Antibody Fv variants against a rice thioredoxin domain

Target, the thioredoxin domain of 5'-adenylylsulfate reductase-like 2 from Oryza sativa subsp. japonica: GDAAPVCTRPSAAEAIVGSPEACRSPLRRPLGVTEGDDAILARAVNLLHANKEDFAAVLFYASWCPFSQECRLRFEKLACIFPTIRHLAIEESTVRLRTRYRYGIHGYPTLFLINSTVRVRYHGPRTVKSLAAFYNDVSG

Starting Fv: VH: DVQLQESGPSLVKPSQTLSLTCSVTGDSISDNQWSWIRKFPGNRLEYMGFVDYDGNTNYNPSLKSRISITRDTSKNQYYLDLNSVTTEDTATYYCANRAGPYWGQGTLVTVSA VL: DIVLTQSPATLSVTPGNSVSLSCRASQSIYLSLHWYQQKSHESPRLLIKYRSDRLSGIPSRFSGSGSGTDFTLSINSVETEDFGMYFCQQVFSLVRTFGGGTKLEIK

Computed backbone of the complex, before any changes:
Amino acid sequence: GDAAPVCTRPSAAEAIVGSPEACRSPLRRPLGVTEGDDAILARAVNLLHANKEDFAAVLFYASWCPFSQECRLRFEKLACIFPTIRHLAIEESTVRLRTRYRYGIHGYPTLFLINSTVRVRYHGPRTVKSLAAFYNDVSG
Amino acid sequence: DVQLQESGPSLVKPSQTLSLTCSVTGDSISDNQWSWIRKFPGNRLEYMGFVDYDGNTNYNPSLKSRISITRDTSKNQYYLDLNSVTTEDTATYYCANRAGPYWGQGTLVTVSA
Amino acid sequence: DIVLTQSPATLSVTPGNSVSLSCRASQSIYLSLHWYQQKSHESPRLLIKYRSDRLSGIPSRFSGSGSGTDFTLSINSVETEDFGMYFCQQVFSLVRTFGGGTKLEIK
Repeated sequence: GDAAPVCTRPSAAEAIVGSPEACRSPLRRPLGVTEGDDAILARAVNLLHANKEDFAAVLFYASWCPFSQECRLRFEKLACIFPTIRHLAIEESTVRLRTRYRYGIHGYPTLFLINSTVRVRYHGPRTVKSLAAFYNDVSG
Repeated sequence: DVQLQESGPSLVKPSQTLSLTCSVTGDSISDNQWSWIRKFPGNRLEYMGFVDYDGNTNYNPSLKSRISITRDTSKNQYYLDLNSVTTEDTATYYCANRAGPYWGQGTLVTVSA
Repeated sequence: DIVLTQSPATLSVTPGNSVSLSCRASQSIYLSLHWYQQKSHESPRLLIKYRSDRLSGIPSRFSGSGSGTDFTLSINSVETEDFGMYFCQQVFSLVRTFGGGTKLEIK
């Protein structure tokens, strides 16, 4: 299917109405989305190589991009659904150019599931249902 | 360790161009995005604009006709030019990476006859 | 275009007490709000990014909350080193804007 729309260059962003909801469970505290940068990303990748984490989810997003803001909200819901997967959100102004090239980032948002050996880019619709299916397909 | 340092004149006459340099060490200019911010007397902060990885700029609309942000990747420096200054441009000028944690120490520029 | 209104303009507090600083945006900015501290003769110091993500080295007594248009910086058990100016900054648009600031001073 067709890829969801992205922002390819900085532009004036339309405001997005709505607010995120934090996950709640009286018996556990799921890890939410960690706001990261290149250093946090490198550390997360190193943890995957040292191993015990099966996958990390990495969302590259732009704070000025409405598609990114919508995806970021859904990413937070995915962190609740998949609490054993570390979720990192990395805003484009913190991303070094070399990282943009290394991950092949041509627009925002861009989502990966990463383990010790592969990076799997998501290309589908950015609904919670479709993203959850992706997580299940990639992480088993 | 990333460090930013502003340099330039501390006194500029009205109608002249205010020109400042930010020298960056510990990071490559071409690898990040870079901003200019100023603080007026009375503790009001104004974001002036930034330059991105490709040299493209985004300016505060209030300054658009007067501001230019440029860079020289071989010197690892970026620059602010503000044309046609008035006494209302008197402020402490900061360079900073666009993401926000790294700031220069600031340089006070006074616009006075 | 996005205006941030900080209140109160000045907040007097006895050390040890807790305070809340308000920042209200003229339109929804989702979570795209940063908080800065600036003490006299220093550069602004980023405390919290994207509403609630506290930077490394910032004491846990600082926390951010809110969303959309209404945001709060909370400081539990204010210490003498906390006195100074506090600014919110929206990062939802390419050209960012700052609030007018709240001065936190000893009562």

The site had a basic stretch, target R96, R98 and R100, which faced the heavy chain along with nearby target E92. The light chain covered target E35 and E91, the loop bearing S63 and W64, and the helix bearing Q69 and L73. Residues are numbered sequentially along each chain, not by an antibody scheme. All structures and outcomes here were computed predictions, untested by experiment.

1. The first mutant combined heavy-chain R98W with light-chain Y50F. The CDR-H3 arginine had formed a salt bridge with target E92 and rested on S93, while the CDR-L2 tyrosine had lain against target E35 and E91, hydrogen bonding to the latter. The pair ranked far worse than the starting Fv, which remained the working design. No reliable pose emerged, so contacts could not explain the result or assign it to either change.

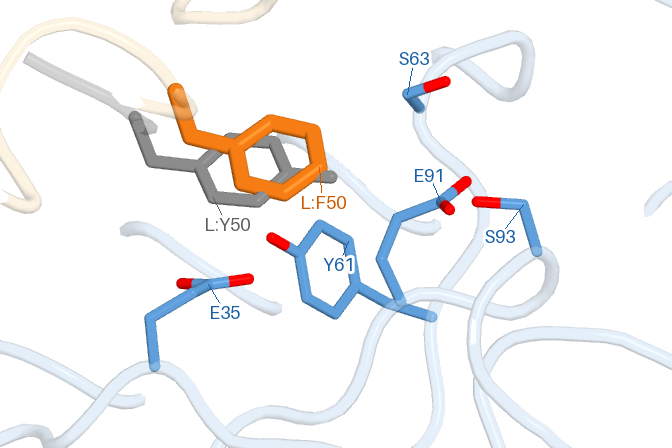
Light-chain Y50F near target E35 and E91, with the old side chain gray, the new one orange and target residues blue. Only one of the repeated predictions is pictured each time, with dashes for its possible hydrogen bonds; the text counts only contacts that most of the models share.

2. Light-chain L31W/L94R replaced a CDR-L1 leucine that had touched target P20 and a CDR-L3 leucine that had touched target P10 and W64. This mutant ranked higher and became the working design. The tryptophan hydrogen bonded to target Y61 and lay against R72 and L73, and the arginine kept the contact with target W64. Light-chain S32 lost its hydrogen bond to target Q69. A broad ring could plausibly cover the helix better than leucine, but either change might have supplied the gain.

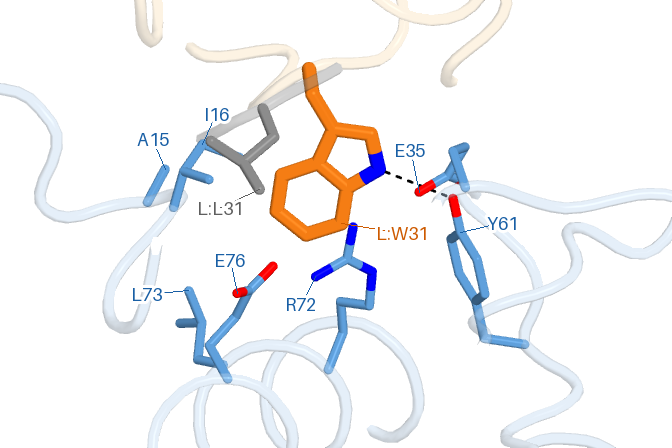
Light-chain L31W with target Y61, R72 and L73.

3. Heavy-chain D31S altered a CDR-H1 aspartate that had formed salt bridges with target R96 and R98 and hydrogen bonds to the backbone of target L97 and R98. The change was predicted to be severely damaging. Serine kept only the main-chain hydrogen bond with target L97, and light-chain W31 lost its bond to target Y61. A small neutral hydroxyl apparently could not stand in for a carboxylate beside these arginines.

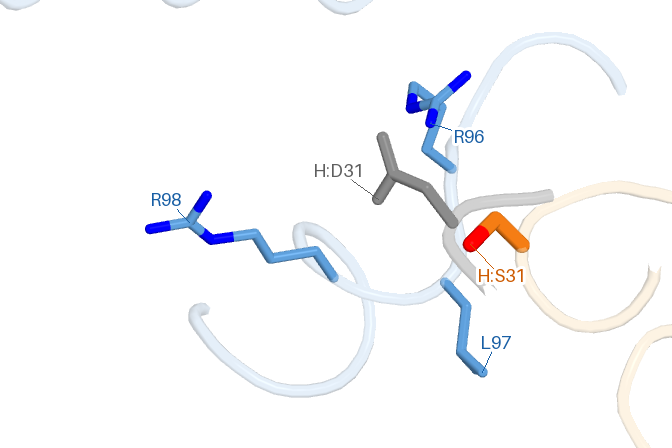
Heavy-chain D31S beside target R96, L97 and R98.

4. Heavy-chain N32S/R98Y was combined with light-chain V91I. The asparagine had only grazed target R96 and the valine target S63, whereas the arginine had paired with target E92. The mutant ranked lower than the working design. Tyrosine still rested on target S93 but could not form the salt bridge, and heavy-chain D54 also lost one with target R100. The other two positions stayed marginal, making lost charge pairing the likeliest cause, though it was not isolated.

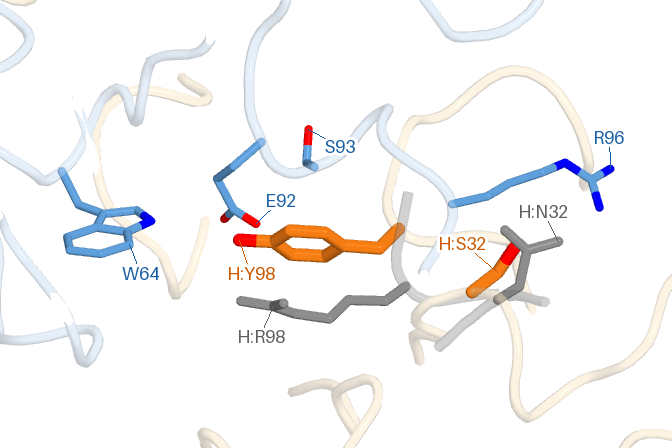
Heavy-chain R98Y and N32S with target E92, S93 and R96.

5. Light-chain D53S/F92H changed an aspartate at the fringe of target E35 and a CDR-L3 phenylalanine that had touched target S63 and Q69 and shared a main-chain hydrogen bond with W64. The changes were predicted to be tolerated, with no clear gain, and were not kept. The pose shifted, histidine hydrogen bonded to target Q69, and serine stayed peripheral. The new polar contact may have offset the lost ones.

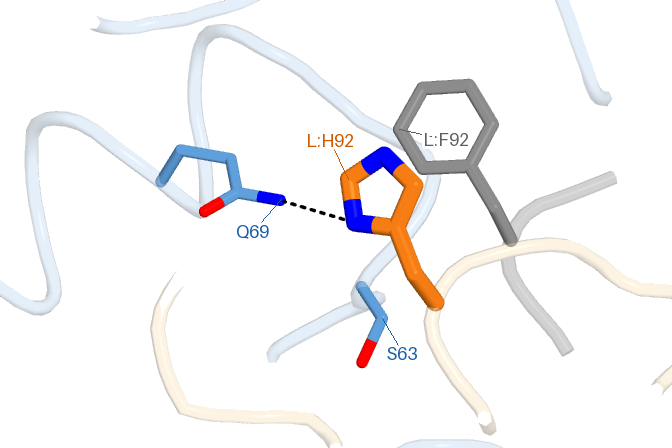
Light-chain F92H with target S63 and Q69.

6. Heavy-chain D31T again replaced the aspartate that bridged target R96 and R98. It ranked far lower than the working design. Threonine hydrogen bonded to target R96 and kept the main-chain bond with L97, but the salt bridges disappeared, as did the bond from light-chain W31 to target Y61. Light-chain Y30 gained a contact with target I16. As with serine, a hydroxyl seemed a poor substitute for negative charge.

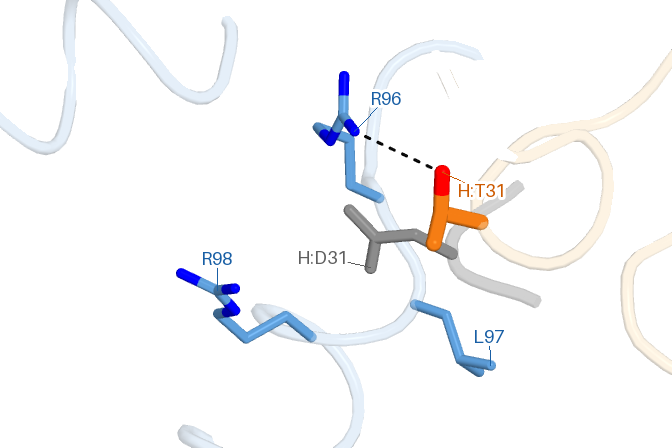
Heavy-chain D31T beside target R96, L97 and R98.

7. Heavy-chain D31Y/R98T came with light-chain V91A. The aspartate had paired with target R96 and R98, the arginine had paired with target E92, and the valine had skimmed target S63. This combination ranked far worse. The Fv could not be placed on the target with confidence, leaving no new contacts to interpret. Removing charged partners from both CDR-H1 and CDR-H3 was a plausible cause.

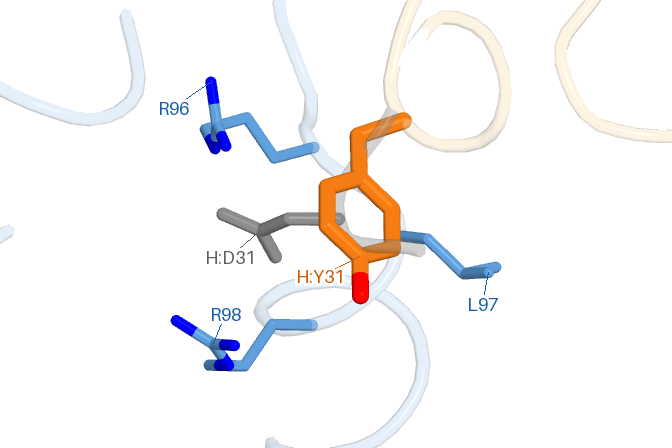
Heavy-chain D31Y with target R96, L97 and R98.

8. Heavy-chain D31E added one methylene to the acidic side chain that had engaged target R96, L97 and R98. The change was predicted to be advantageous and entered the working design. Glutamate preserved the salt bridges and backbone hydrogen bonds and now also packed against target R98. Elsewhere, light-chain R96 gained a salt bridge with target E91. The extra reach probably let the same charge fit more closely against the arginines.

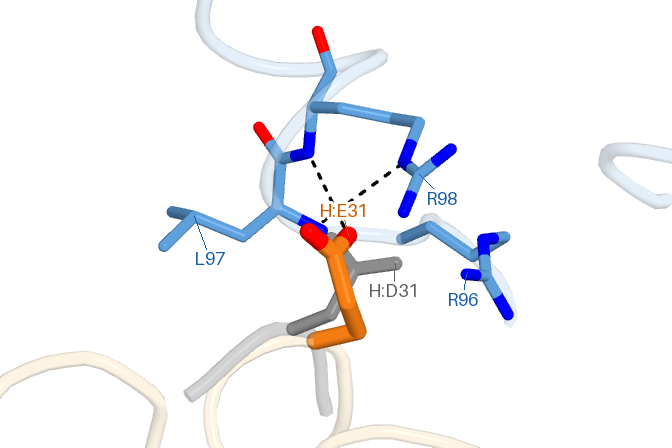
Heavy-chain D31E beside target R96, L97 and R98.

9. Heavy-chain E31R was made together with light-chain S32A/F92L. The glutamate had paired with target R96 and R98, the serine had brushed target S63, and the phenylalanine had touched target Q69 while its backbone bonded to S63 and W64. The mutant ranked worse. The new arginine packed against target L97 but brought positive charge close to R96 and R98. Leucine reproduced the phenylalanine's contacts, and alanine made no lasting ones. Light-chain D53 bonded to the backbone of target E35, close to that residue's like charge. Repulsion at heavy-chain position 31 seemed the main liability, although the changes were not separated.

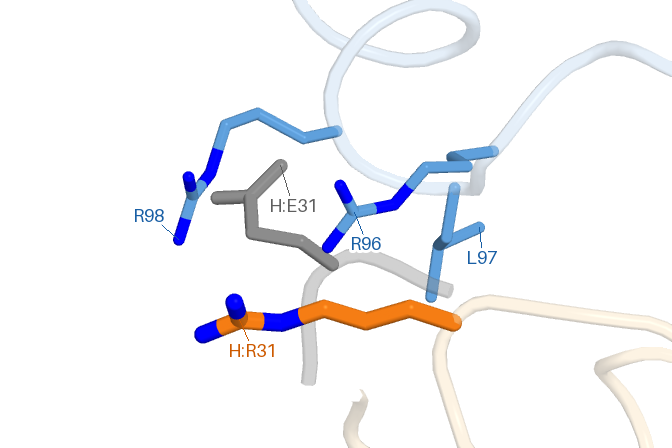
Heavy-chain E31R with target R96, L97 and R98.

10. Heavy-chain R98Y/A99G was joined by light-chain W31I. The arginine had engaged target E92 and S93, the alanine target T94, and the tryptophan target Y61, R72 and L73. Together the changes were predicted to be damaging. Tyrosine retained only target S93, glycine hardly reached the target, and isoleucine retained only target R72. Salt bridges from heavy-chain E31 to target R96 and from heavy-chain D54 to target R100 also vanished. The resemblance to mutant 4 suggested that heavy-chain R98 helped hold the neighboring loops in position.

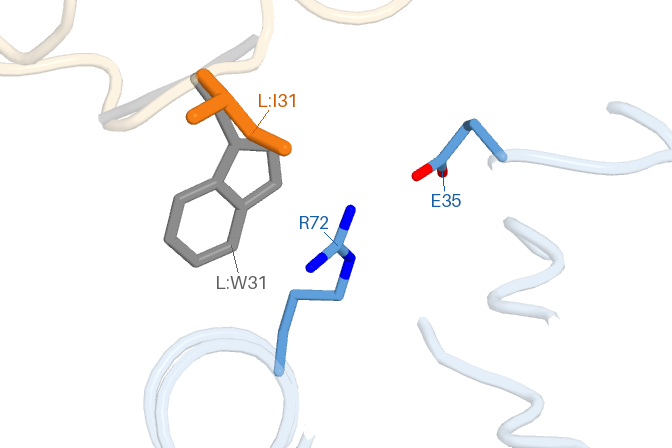
Light-chain W31I near target E35 and R72, with the old binder laid onto the new pose.

11. Light-chain Y50F/D53A/F92R changed the tyrosine that had lain against target E35 and E91, the aspartate that had touched target E35, and the phenylalanine beside target S63, W64 and Q69. The mutant ranked better and was carried forward as the working design. Light-chain F50 kept the packing without the hydrogen bond to target E91, and the alanine scarcely reached target E35. The arginine hydrogen bonded to the backbone of target S63 and kept the main-chain bond with W64. Some contacts were lost, including the salt bridge from light-chain R96 to target E91. A more positive light chain may have suited this acidic patch, but no change could be credited alone. With Y50F accepted here, heavy-chain R98W became the likelier culprit in mutant 1.

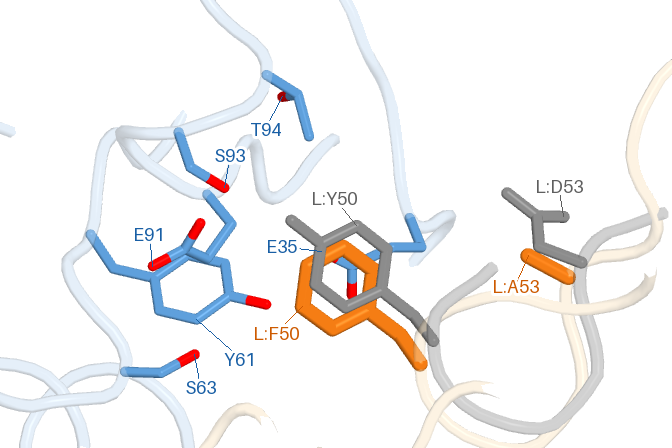
Light-chain Y50F and D53A with target E35, Y61 and E91.

12. Heavy-chain E31Y accompanied light-chain R51E/A53S. The glutamate had bridged target R96 and R98, while the arginine had made no consistent contact and the alanine had only skirted target E35. This mutant ranked lower. Tyrosine leaned on target R96 and kept the main-chain bond with L97 but formed no salt bridges, and heavy-chain Y53 lost its hydrogen bond to the backbone of target E92. Both light-chain positions remained peripheral, so the missing heavy-chain carboxylate was the probable cause.

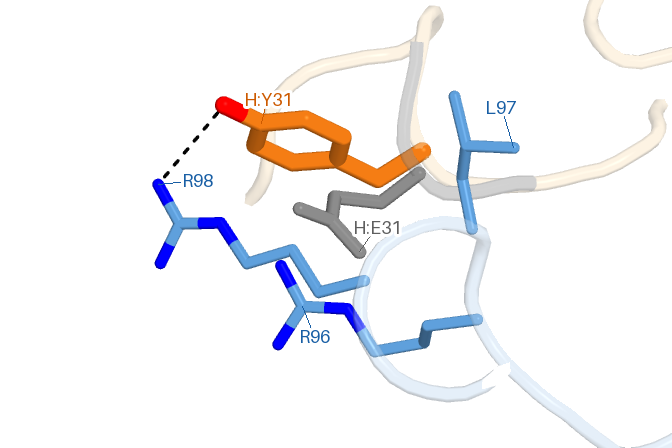
Heavy-chain E31Y beside target R96, L97 and R98.

13. Light-chain F50Y/R92F restored two starting residues. The phenylalanine had rested on target E35 and E91, and the arginine had bonded to the backbone of target S63 and W64. The double reversion ranked worse. Tyrosine regained its hydrogen bond to target E91, but light-chain F92 made only glancing contacts. Because light-chain A53 was still present, the result suggested that F50, R92 or both had contributed to the gain in mutant 11.

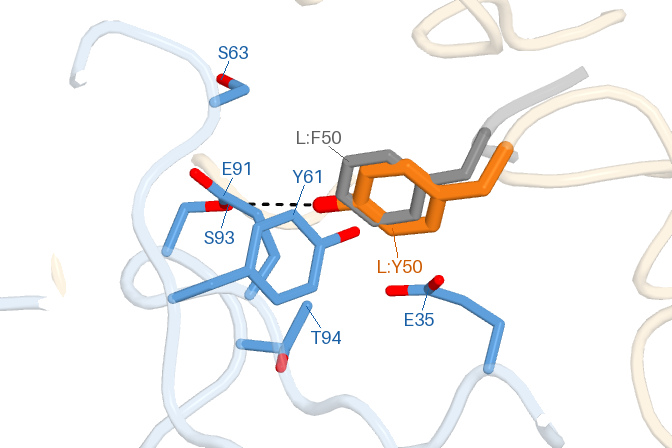
Light-chain F50Y with target E35, Y61 and E91.

14. Heavy-chain E31W and light-chain V91Y put large aromatics in place of the glutamate that had paired with target R96 and R98 and the valine that had grazed target S63. The pair was predicted to be strongly damaging. Tryptophan spread over target R96, L97 and R98, and tyrosine reached target S63 and E91. The pose shifted, and heavy-chain D54 lost its salt bridge with target R100. Added packing apparently did not make up for lost charge pairing, and either ring may have displaced the Fv.

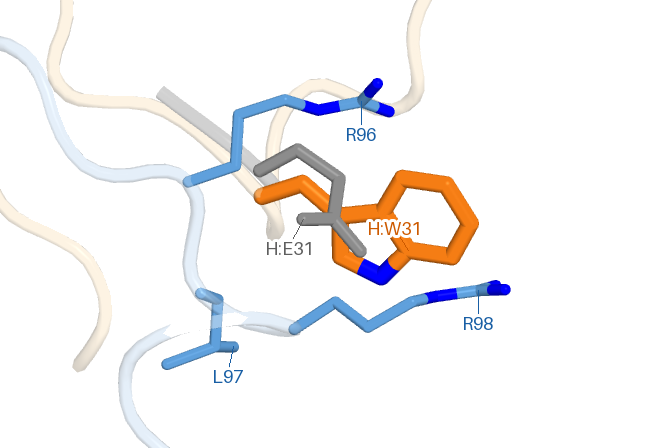
Heavy-chain E31W with target R96, L97 and R98.

15. Heavy-chain S30D placed another acid in CDR-H1, where serine had lightly touched target L97. It ranked about level with the working design and was not adopted. Aspartate made the same faint contact and no salt bridge. Negative charge seemed useful in this loop only where it could reach a target arginine.

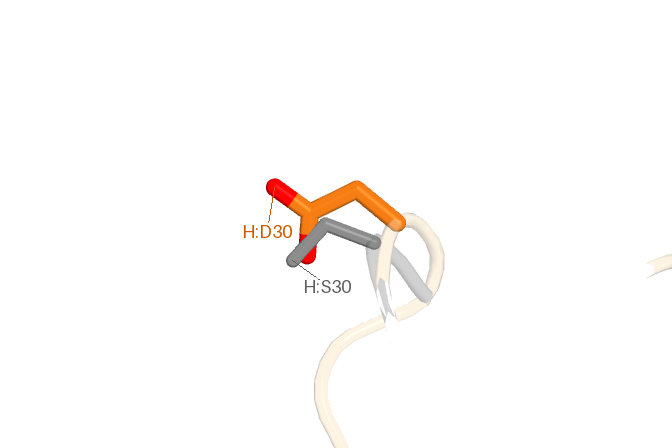
Heavy-chain S30D, with no target residue close enough to be drawn.

16. Light-chain W31L/F50Y reverted the tryptophan that had covered target R72 and L73 and the phenylalanine that had lain against target E35 and E91. The mutant ranked lower. Leucine found no stable contact, while tyrosine again hydrogen bonded to target E91. As in mutant 13, that bond did not bring a better rank, perhaps because burying a hydroxyl cost more than the bond returned. The lost tryptophan packing was another possible cause.

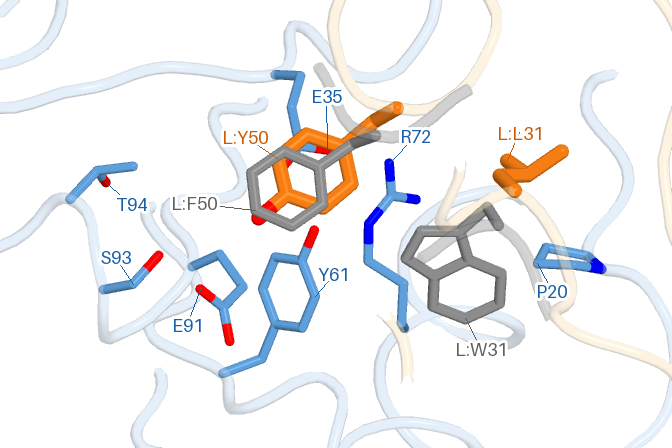
Light-chain F50Y and W31L with target E35, Y61, R72 and E91.

17. Light-chain W31L alone removed the ring that had rested on target R72 and L73. The change was predicted to be tolerated, ranking about the same, and the working design was retained. Leucine only brushed target R72 and E76, so the tryptophan's packing appeared dispensable in this background. That pointed to light-chain F50Y, alone or in combination, as the problem in mutant 16. It also cautioned against crediting the tryptophan for mutant 2.

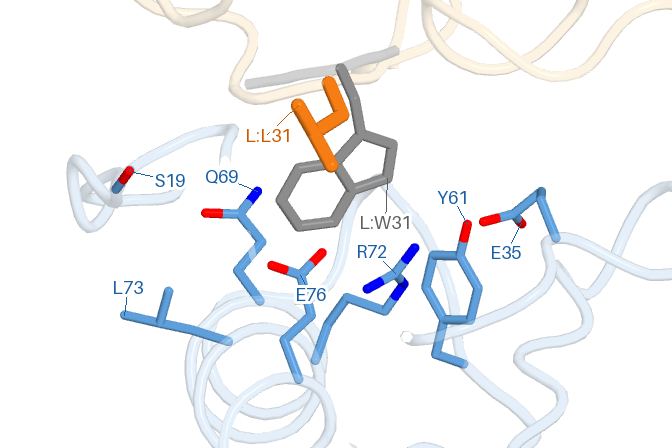
Light-chain W31L with target R72, L73 and E76.

The best design overall was mutant 11, which ranked far better than the start and had a confidently predicted interface. It carried heavy-chain D31E and light-chain L31W/Y50F/D53A/F92R/L94R.

Final Fv: VH: DVQLQESGPSLVKPSQTLSLTCSVTGDSISENQWSWIRKFPGNRLEYMGFVDYDGNTNYNPSLKSRISITRDTSKNQYYLDLNSVTTEDTATYYCANRAGPYWGQGTLVTVSA VL: DIVLTQSPATLSVTPGNSVSLSCRASQSIYWSLHWYQQKSHESPRLLIKFRSARLSGIPSRFSGSGSGTDFTLSINSVETEDFGMYFCQQVRSRVRTFGGGTKLEIK

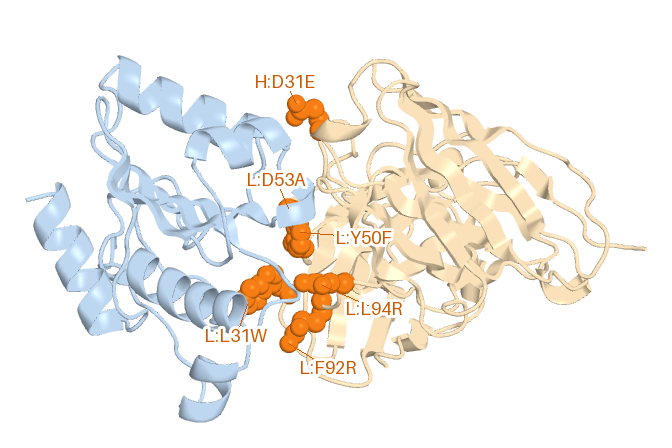
The whole final complex, with the target pale blue, the binder pale orange and side chains that differ from the start as orange spheres.

The predictions most clearly favored a carboxylate at heavy-chain position 31, facing target R96 and R98, with glutamate preferred over aspartate. They also favored keeping heavy-chain R98 opposite target E92: every mutant lacking it ranked lower, although it was never changed alone. Further modelled salt bridges joined heavy-chain D27 to target R96, heavy-chain D54 to target R100 and light-chain K49 to target D37, but these binder positions were not varied.

On the light chain, the predictions favored phenylalanine at 50 against target E35 and E91, in combination with alanine at 53 and arginines at 92 and 94 beside target S63 and W64. The separate value of those last three remained unresolved, and light-chain position 31 accepted either tryptophan or leucine. The changes to avoid, by these predictions, were neutral or positive residues at heavy-chain 31 and trading salt bridges for aromatic bulk. An added hydrogen bond or broader packing was not by itself a sign of a better design.